An arginine on a helix of the target, a carboxymuconolactone decarboxylase-like domain-containing protein from Alphaproteobacteria, lies among aromatic and aliphatic side chains from both chains of an antibody Fv. Every structure here is predicted, and every binding outcome is computed from those structures rather than measured.

Target: MVDADRAQKGRETFRSVIGRDLPERAPSPFTDAARDFVFAEVWSRPGLDRRSRLWITLSCVAAAGAPTAIRTYLHAALDSGEVTMEELREFVLQFAVFQGFPKAAEIEQALHAVAAERG

Starting Fv: VH: QVQLQQSGAELVKPGASVKLSCKASGYTYTSNYYHWVKQRPGQGLEWIGEINTYNGKINYNQIFEGKATLTVDKSSTTAYLQLSSLTSEDSAVYYCARDDRALRAFNYWGQGTSVTVSS VL: DIVMTQSPSSLTVTAGEKVTMTCKSSQSLLLKRRNINFLTWYQQIPGQPPKLLIYWADIRHSGVPDRFTGSGSGTDFTLTISSVQAEDLAVYYCQNGLSSPYTFGVGTKLELK

Backbone model:
Amino acid sequence: MVDADRAQKGRETFRSVIGRDLPERAPSPFTDAARDFVFAEVWSRPGLDRRSRLWITLSCVAAAGAPTAIRTYLHAALDSGEVTMEELREFVLQFAVFQGFPKAAEIEQALHAVAAERG
Amino acid sequence: QVQLQQSGAELVKPGASVKLSCKASGYTYTSNYYHWVKQRPGQGLEWIGEINTYNGKINYNQIFEGKATLTVDKSSTTAYLQLSSLTSEDSAVYYCARDDRALRAFNYWGQGTSVTVSS
Amino acid sequence: DIVMTQSPSSLTVTAGEKVTMTCKSSQSLLLKRRNINFLTWYQQIPGQPPKLLIYWADIRHSGVPDRFTGSGSGTDFTLTISSVQAEDLAVYYCQNGLSSPYTFGVGTKLELK
Repeated sequence: MVDADRAQKGRETFRSVIGRDLPERAPSPFTDAARDFVFAEVWSRPGLDRRSRLWITLSCVAAAGAPTAIRTYLHAALDSGEVTMEELREFVLQFAVFQGFPKAAEIEQALHAVAAERG
Repeated sequence: QVQLQQSGAELVKPGASVKLSCKASGYTYTSNYYHWVKQRPGQGLEWIGEINTYNGKINYNQIFEGKATLTVDKSSTTAYLQLSSLTSEDSAVYYCARDDRALRAFNYWGQGTSVTVSS
Repeated sequence: DIVMTQSPSSLTVTAGEKVTMTCKSSQSLLLKRRNINFLTWYQQIPGQPPKLLIYWADIRHSGVPDRFTGSGSGTDFTLTISSVQAEDLAVYYCQNGLSSPYTFGVGTKLELK
């Protein structure tokens, strides 16, 4: 049974990182770990700042080719106020060098969609 | 844990300038912005402006343009508020604050610095 | 600039009473894409800096007692204290978080009889 304080910290950190409420879902080991460890602890650790953690996460989800996560973290990075659209365009080019242009084209299309949704 | 330490009280003459400081201790993992807020005795809160410590971007409340100058020393991670051409209307407590950009809320506040302008 | 209007300017109540105060903004504070109202409430106990109470109009900040409830949407927002305690004596400020300048209301002062 997870401590109620840790679960609340996870929900707050999720809001801070992702920019929306954590969806209410049936408990599972996966969703518990996301709330109680990933957001309540890992994203809260002082050793790297939020901007650095966002860049690492974006790189990992882009390399994995996970389209929902890619869109989620592109919005999160922009909503953080610490990452600009201009920087994200540079990210796509940097990513293409190390992951290949076909995969990077998918990331660029996601970035265009995110930009259109944000006006 | 983030703590904001502000400089000590100031007693200054009309027409002079004063420079107030605010330094964060601990790692800041949510935002690179400092905010400054004015509170006259028995009065409400007025937002002066914000400065990003990473890229130096500044946004002022227009009513403080020409009165307030925000700067940051990147090497010491200290934010400064300079007030020029002081009058009795500048006598107030000045707070620094840090925000969470996704939440758009000031979650850390300094203890305040009292500025008294007297002839 | 978004103007924040709070009412009443002061409240005098008996401990244990329910209190309600309002905040109105001159423009909607709803960001439609995120479906979030960027309205923040702060508590300022005399002699202390402001303290974050509620963000996104209705989410309590960590450590804020359950008796504090934020509600409302768009331009009309309410802070409710279900059972006022002595430590709740303070001035309560709302703030626009949608766009710069991040203006505050003038505050509602809560006093006990």

Numbering runs sequentially along each chain, not by an antibody scheme. Binder residues are marked heavy-chain or light-chain, and unmarked residues, like that arginine, Arg15, are the target's. Each step starts from the incumbent, the best design so far, and its swaps carry forward only if they improve on it.

Q: Heavy-chain Asp100 in CDR-H3 hydrogen-bonds to Ser16, and light-chain Ile59 in CDR-L2 rests against Arg15. What follows from heavy-chain D100E + light-chain I59F?

A: Computed binding holds about steady. The glutamate keeps the Ser16 bond, while the phenylalanine touches both Arg15 and Asp21. Both positions seem to have room for a larger residue of similar character.

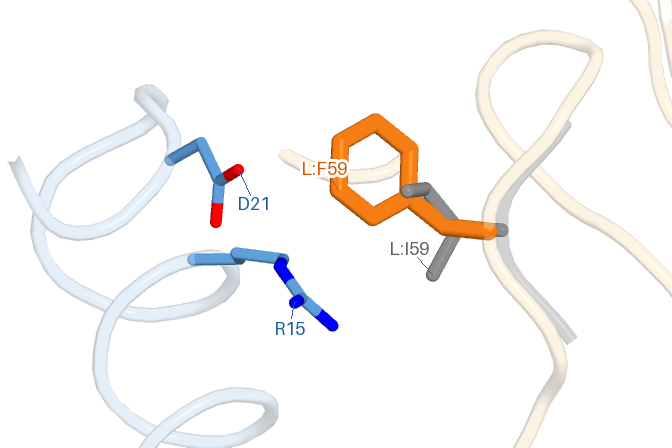
Light-chain I59F near Arg15 and Asp21, with the old side chain gray, the new one orange and target residues blue. Throughout, dashed lines are the polar contacts of just the one model drawn; the description keeps to bonds found in a majority of the models.

Q: Light-chain Arg34 in CDR-L1 hydrogen-bonds to the Gly19 backbone and forms a salt bridge with Asp79. How does R34Q fare?

A: The modelled interface is about as good as before. Glutamine gives up the salt bridge but keeps the backbone bond, suggesting that the charge is dispensable.

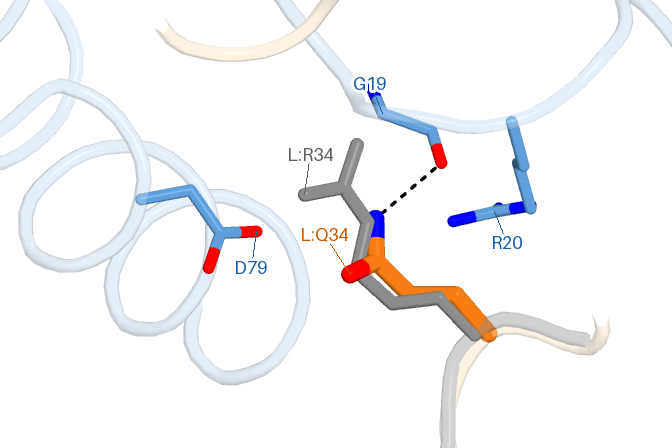
Light-chain R34Q with Gly19, Arg20 and Asp79.

Q: In CDR-H1, heavy-chain Tyr27 leans on Pro46, and heavy-chain Tyr29 bonds to Arg50 through its backbone. What does Y27F + Y29F do?

A: Predicted binding hardly moves. The first phenylalanine has no lasting contact and the second only grazes Arg50, so the lost contacts apparently contribute little.

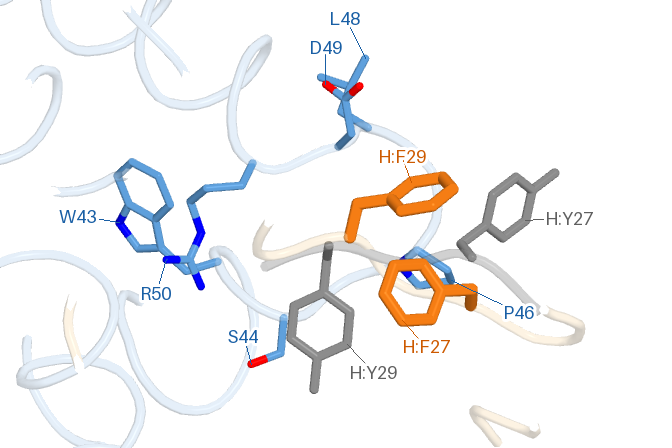
Heavy-chain Y27F + Y29F near Trp43, Ser44, Pro46 and Arg50.

Q: Heavy-chain Ser31 in CDR-H1 just brushes Glu82. What happens with S31T?

A: Computed binding goes up, making this the incumbent. Threonine still only brushes Glu82, but heavy-chain Tyr27 gains a bond to the Leu48 backbone, and heavy-chain Asn32 trades one Glu82 bond for the Gly81 backbone. The branched side chain may help settle the loop.

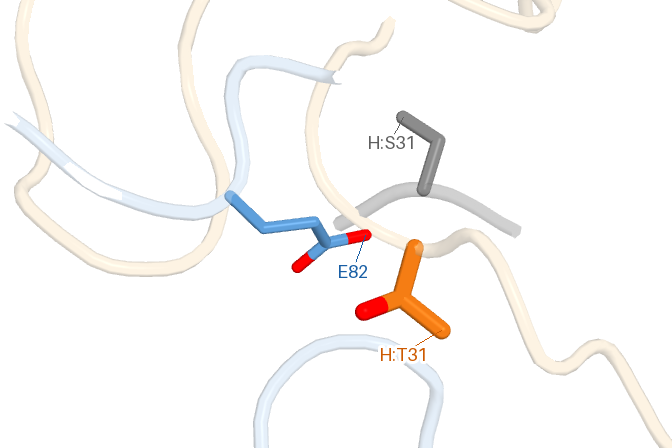
Heavy-chain S31T beside Glu82.

Q: Heavy-chain Tyr54 in CDR-H2 lies against Arg51 and hydrogen-bonds to it. What is the effect of Y54R?

A: The design is predicted to bind about as tightly. Arginine gains a salt bridge to Glu82 and a bond to its backbone, perhaps offset by repulsion from Arg51.

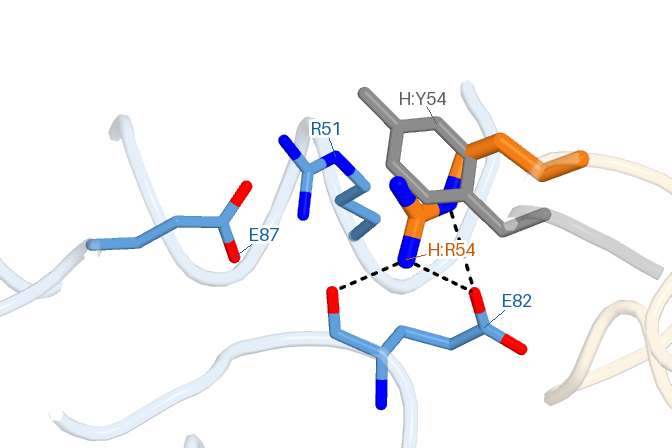
Heavy-chain Y54R among Arg51, Glu82 and Glu87.

Q: Heavy-chain Asn32 bonds to Gly81 and Glu82, and heavy-chain Arg101 touches Ser80 and Gly81. Light-chain Arg33 pairs with Asp79 and lies against Glu117 and Arg118. What comes of heavy-chain N32L + R101K + light-chain R33Y?

A: Computed binding stays level. Leucine loses the asparagine's hydrogen bonds, lysine keeps the old contacts, and tyrosine bonds to Arg20, Asp79 and Arg118. Gains and losses may cancel.

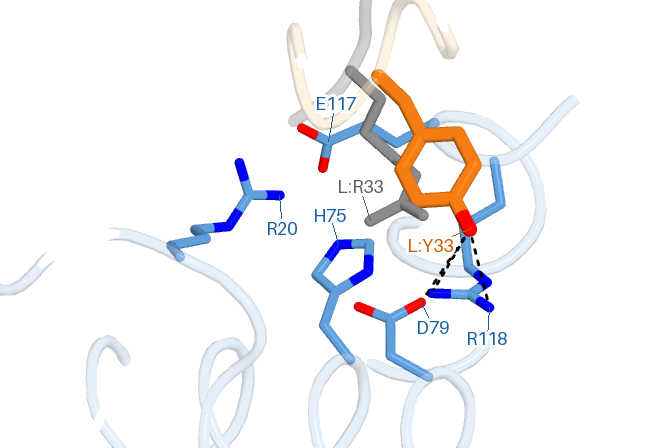
Light-chain R33Y with Arg20, His75, Asp79, Glu117 and Arg118.

Q: Heavy-chain Tyr54 still meets Arg51 and light-chain Arg33 still pairs with Asp79, while light-chain Leu30 in CDR-L1 has no regular target partner. How about heavy-chain Y54R + light-chain L30F + R33Y?

A: The modelled interface improves, and all three swaps join the incumbent. The arginine pairs with Glu82, the tyrosine replaces a like charge beside Arg118 with a hydrogen bond, and the phenylalanine makes no lasting contact. Better charge matching may help, but no single swap can be credited.

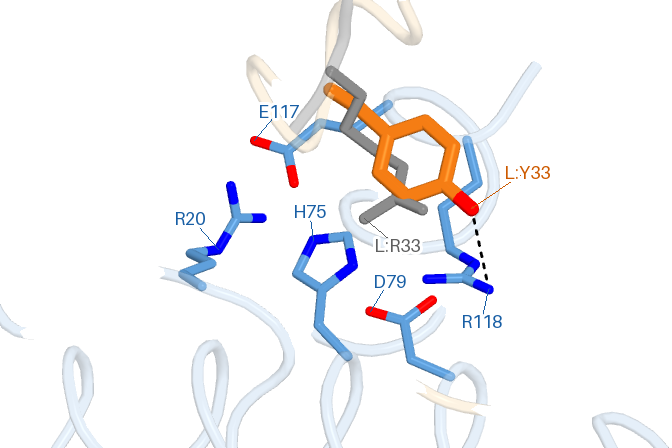
Light-chain R33Y amid Arg20, His75, Asp79, Glu117 and Arg118.

Q: Heavy-chain Tyr29 now rests on Ser44 and Arg50, heavy-chain Thr31 skims Glu82, and light-chain Ile59 touches Arg15. What does heavy-chain Y29S + T31E + light-chain I59N bring?

A: Computed binding goes down sharply. Serine loses contact, glutamate presses on the like-charged Glu82, and asparagine scarcely reaches Arg15. Repulsion and poorer cover for Arg15 are plausible causes, as is the loss of heavy-chain Asp100's bond to Ser16.

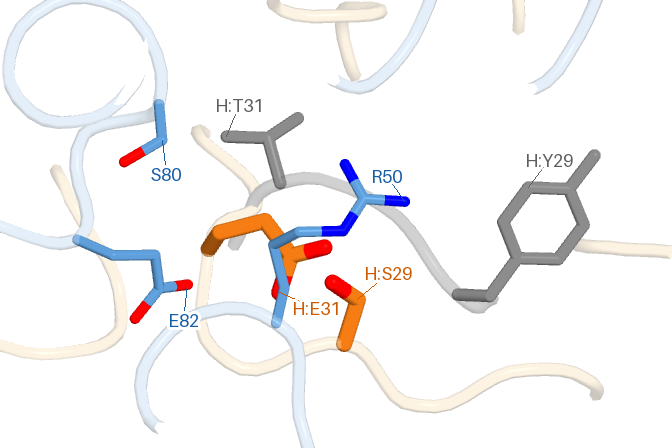
Heavy-chain Y29S + T31E near Arg50, Ser80 and Glu82, with the old binder laid onto the new pose.

Q: Light-chain Tyr33 lies against Glu117 and Arg118, bonding to the latter and, through its backbone, to Arg20. What results from Y33E?

A: This design is predicted to bind more weakly. Only the backbone bond survives. Glutamate probably lacks the reach of tyrosine or arginine and sits poorly near the acidic Asp79 and Glu117.

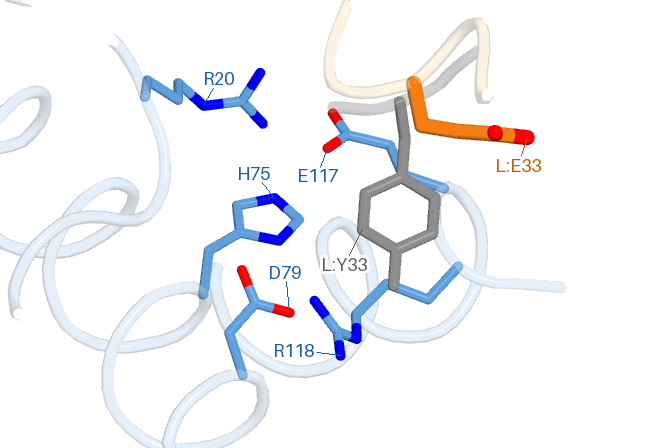
Light-chain Y33E with Arg20, Asp79, Glu117 and Arg118.

Q: Heavy-chain Tyr29 touches Ser44 and Arg50, while light-chain Trp56 in CDR-L2 spans Arg15, Gly19 and Arg20. How does heavy-chain Y29W + light-chain W56Y compare?

A: The modelled interface deteriorates badly. The new tryptophan keeps both contacts, but the smaller light-chain ring reaches only Arg15. Uncovering Gly19 and Arg20 is the likelier cause, though neither swap is tested alone.

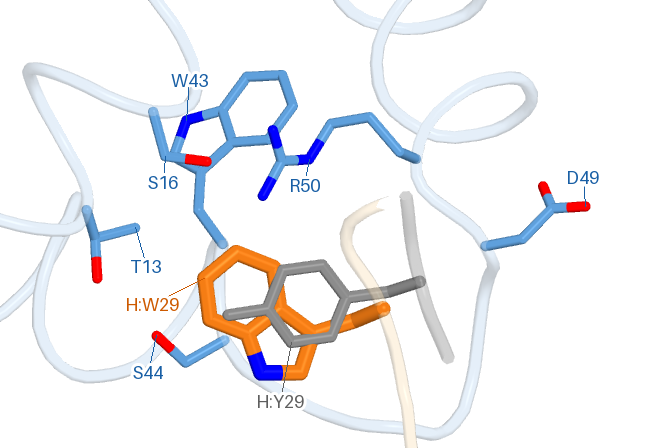
Heavy-chain Y29W near Thr13, Trp43, Ser44 and Arg50.

Q: Heavy-chain Arg54 pairs with Glu82, and light-chain Arg34 holds Gly19 and Asp79. Where does heavy-chain R54Y + light-chain R34S lead?

A: Much weaker binding is predicted. Tyrosine regains its Arg51 bond, while serine merely grazes Arg20. Since the heavy-chain exchange makes little difference in the opposite direction, suspicion falls on losing the Gly19 bond, which glutamine preserves.

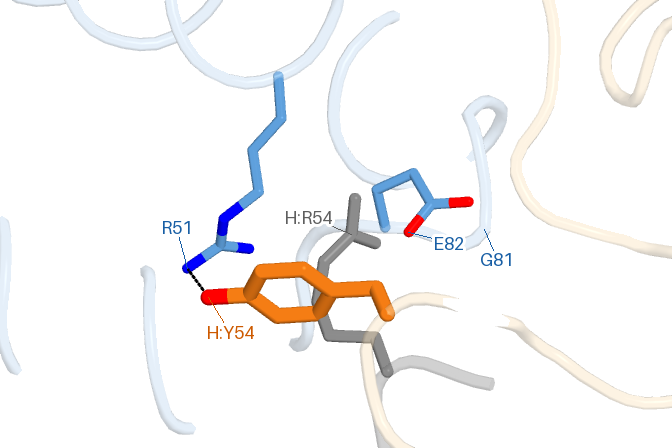
Heavy-chain R54Y with Arg51, Gly81 and Glu82.

Q: Starting from those same contacts with Glu82, Gly19 and Asp79, what about heavy-chain R54Y + light-chain R34G?

A: Computed binding again goes far down. Tyrosine bonds to Arg51 and Glu87, but glycine reaches neither Gly19 nor Asp79, and light-chain Tyr33 lets go of Arg118. This fits a need for a long hydrogen-bond donor at light-chain position 34.

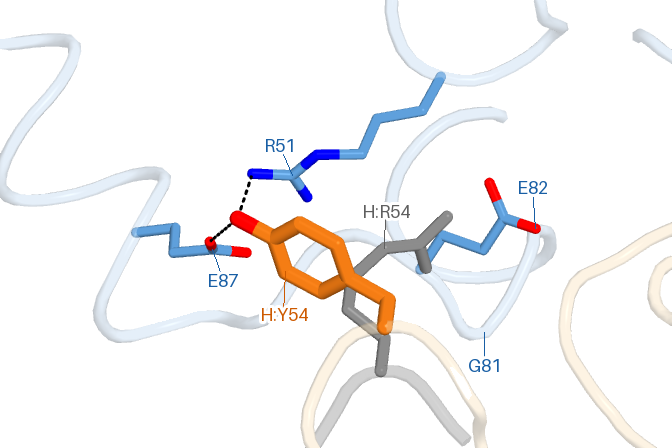
Heavy-chain R54Y with Arg51, Gly81, Glu82 and Glu87.

Q: Heavy-chain Tyr29 sits on Ser44 and Arg50, and light-chain Tyr33 on Glu117 and Arg118. What follows from heavy-chain Y29P + light-chain Y33R?

A: Predicted binding is much the same. Proline hardly meets Arg50, while arginine recovers the Asp79 salt bridge and still touches Arg118. Neither ring appears essential, although opposing effects could be hidden.

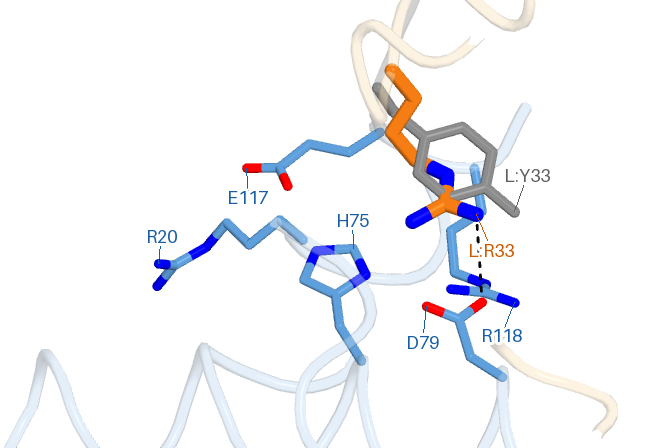
Light-chain Y33R near His75, Asp79, Glu117 and Arg118.

Q: Heavy-chain Arg54 lies against Arg51 while bridging to Glu82. How does R54K fare?

A: There is little change in computed binding. Lysine bonds to the Glu82 backbone without a salt bridge, suggesting that the bridge is optional.

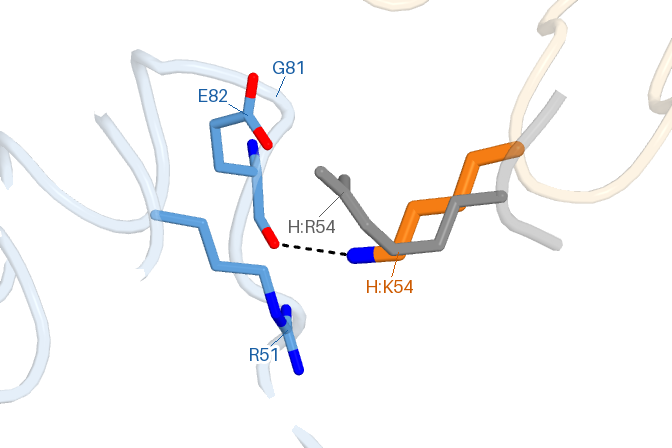
Heavy-chain R54K beside Arg51, Gly81 and Glu82.

Q: Heavy-chain Thr30 skims Ser16, Arg50 and Glu82. Light-chain Arg34 holds Gly19 and Asp79, and light-chain Ile36 brushes Gly19. What does heavy-chain T30N + light-chain R34D + I36H do?

A: The modelled interface deteriorates severely. Asparagine bonds to Ser16 and histidine makes only glancing contacts. Aspartate loses the Gly19 bond and puts a negative charge beside Asp79, probably the main cost among the three swaps.

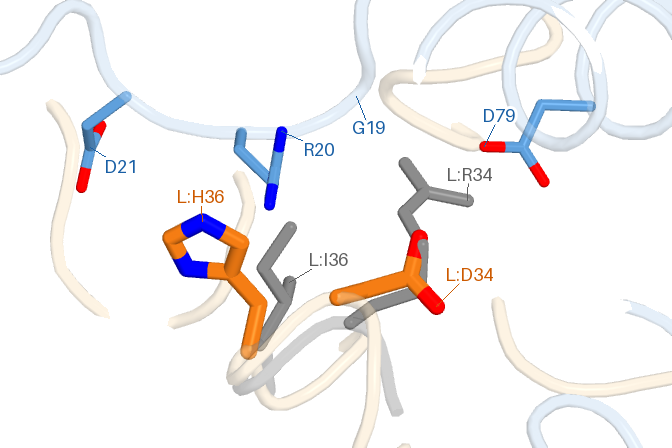
Light-chain R34D + I36H with Gly19, Arg20, Asp21 and Asp79.

Q: Heavy-chain Leu103 in CDR-H3 and light-chain Ile59 both press on Arg15, while heavy-chain Tyr29 meets Ser44 and Arg50. What comes of heavy-chain Y29W + L103H + light-chain I59G?

A: The design is predicted to bind far more weakly. All three new residues touch the target only lightly. Stripping two nonpolar neighbours from Arg15 is a likely reason, though the tryptophan may share the blame.

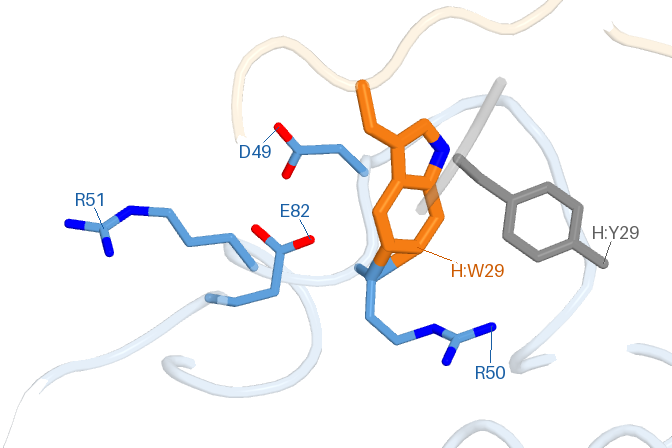
Heavy-chain Y29W near Asp49, Arg50, Arg51 and Glu82, with the old binder laid onto the new pose.

Q: Heavy-chain Tyr33 in CDR-H1 grazes Gly81, and heavy-chain Asp99 in CDR-H3 has no consistent target contact. What happens with Y33F + D99E?

A: Computed binding goes up, and both swaps are kept. Phenylalanine settles against Gly81, while glutamate still has no target partner. Dropping the hydroxyl may let the ring approach more closely, but an indirect effect of the glutamate remains possible.

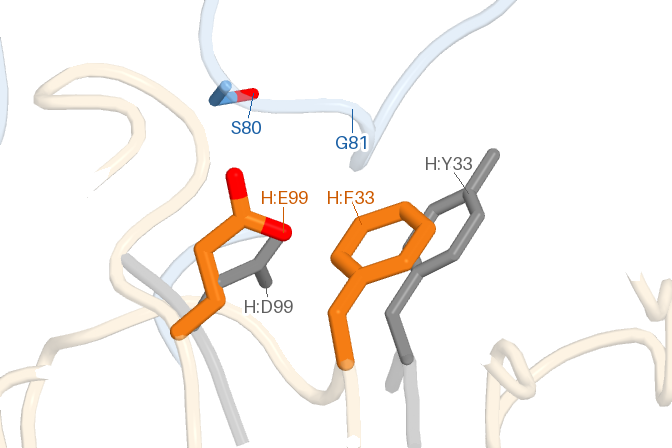
Heavy-chain Y33F + D99E with Ser80 and Gly81.

This incumbent is the best design overall and is predicted to bind far more tightly than the start. It carries heavy-chain S31T + Y33F + Y54R + D99E and light-chain L30F + R33Y.

Final Fv: VH: QVQLQQSGAELVKPGASVKLSCKASGYTYTTNFYHWVKQRPGQGLEWIGEINTRNGKINYNQIFEGKATLTVDKSSTTAYLQLSSLTSEDSAVYYCAREDRALRAFNYWGQGTSVTVSS VL: DIVMTQSPSSLTVTAGEKVTMTCKSSQSLFLKYRNINFLTWYQQIPGQPPKLLIYWADIRHSGVPDRFTGSGSGTDFTLTISSVQAEDLAVYYCQNGLSSPYTFGVGTKLELK

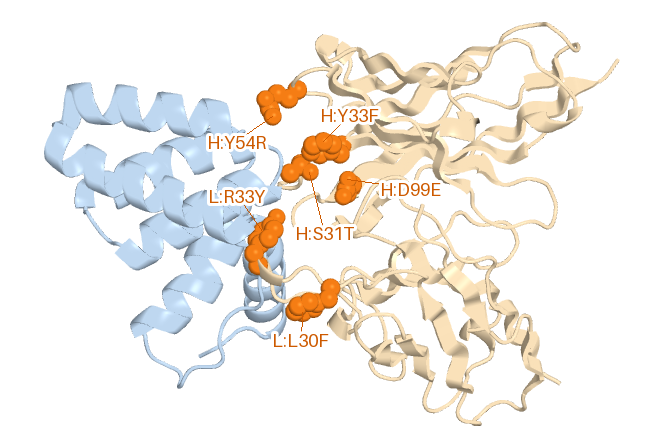
The final complex, with the target pale blue, the binder pale orange and side chains changed from the start as orange spheres.

The predictions favor a binder that surrounds Arg15 with aromatic and aliphatic side chains: light-chain Tyr55, light-chain Trp56, isoleucine or phenylalanine at light-chain 59, and heavy-chain Leu103. Nearby, they favor a long donor, arginine or glutamine, at light-chain 34 for the Gly19 backbone, and tyrosine or arginine at light-chain 33 against Arg118. Either acidic residue at heavy-chain 100 serves Ser16.

Along Ser80 to Glu82, the preferred design has heavy-chain Thr31 and Phe33, though only the threonine is tested alone. Heavy-chain 54 accepts tyrosine, arginine or lysine.

Judging mostly from combined swaps, the predictions disfavor acids facing Asp79 or Glu82, short residues at light-chain 34, a smaller ring at light-chain 56, and small or polar replacements around Arg15.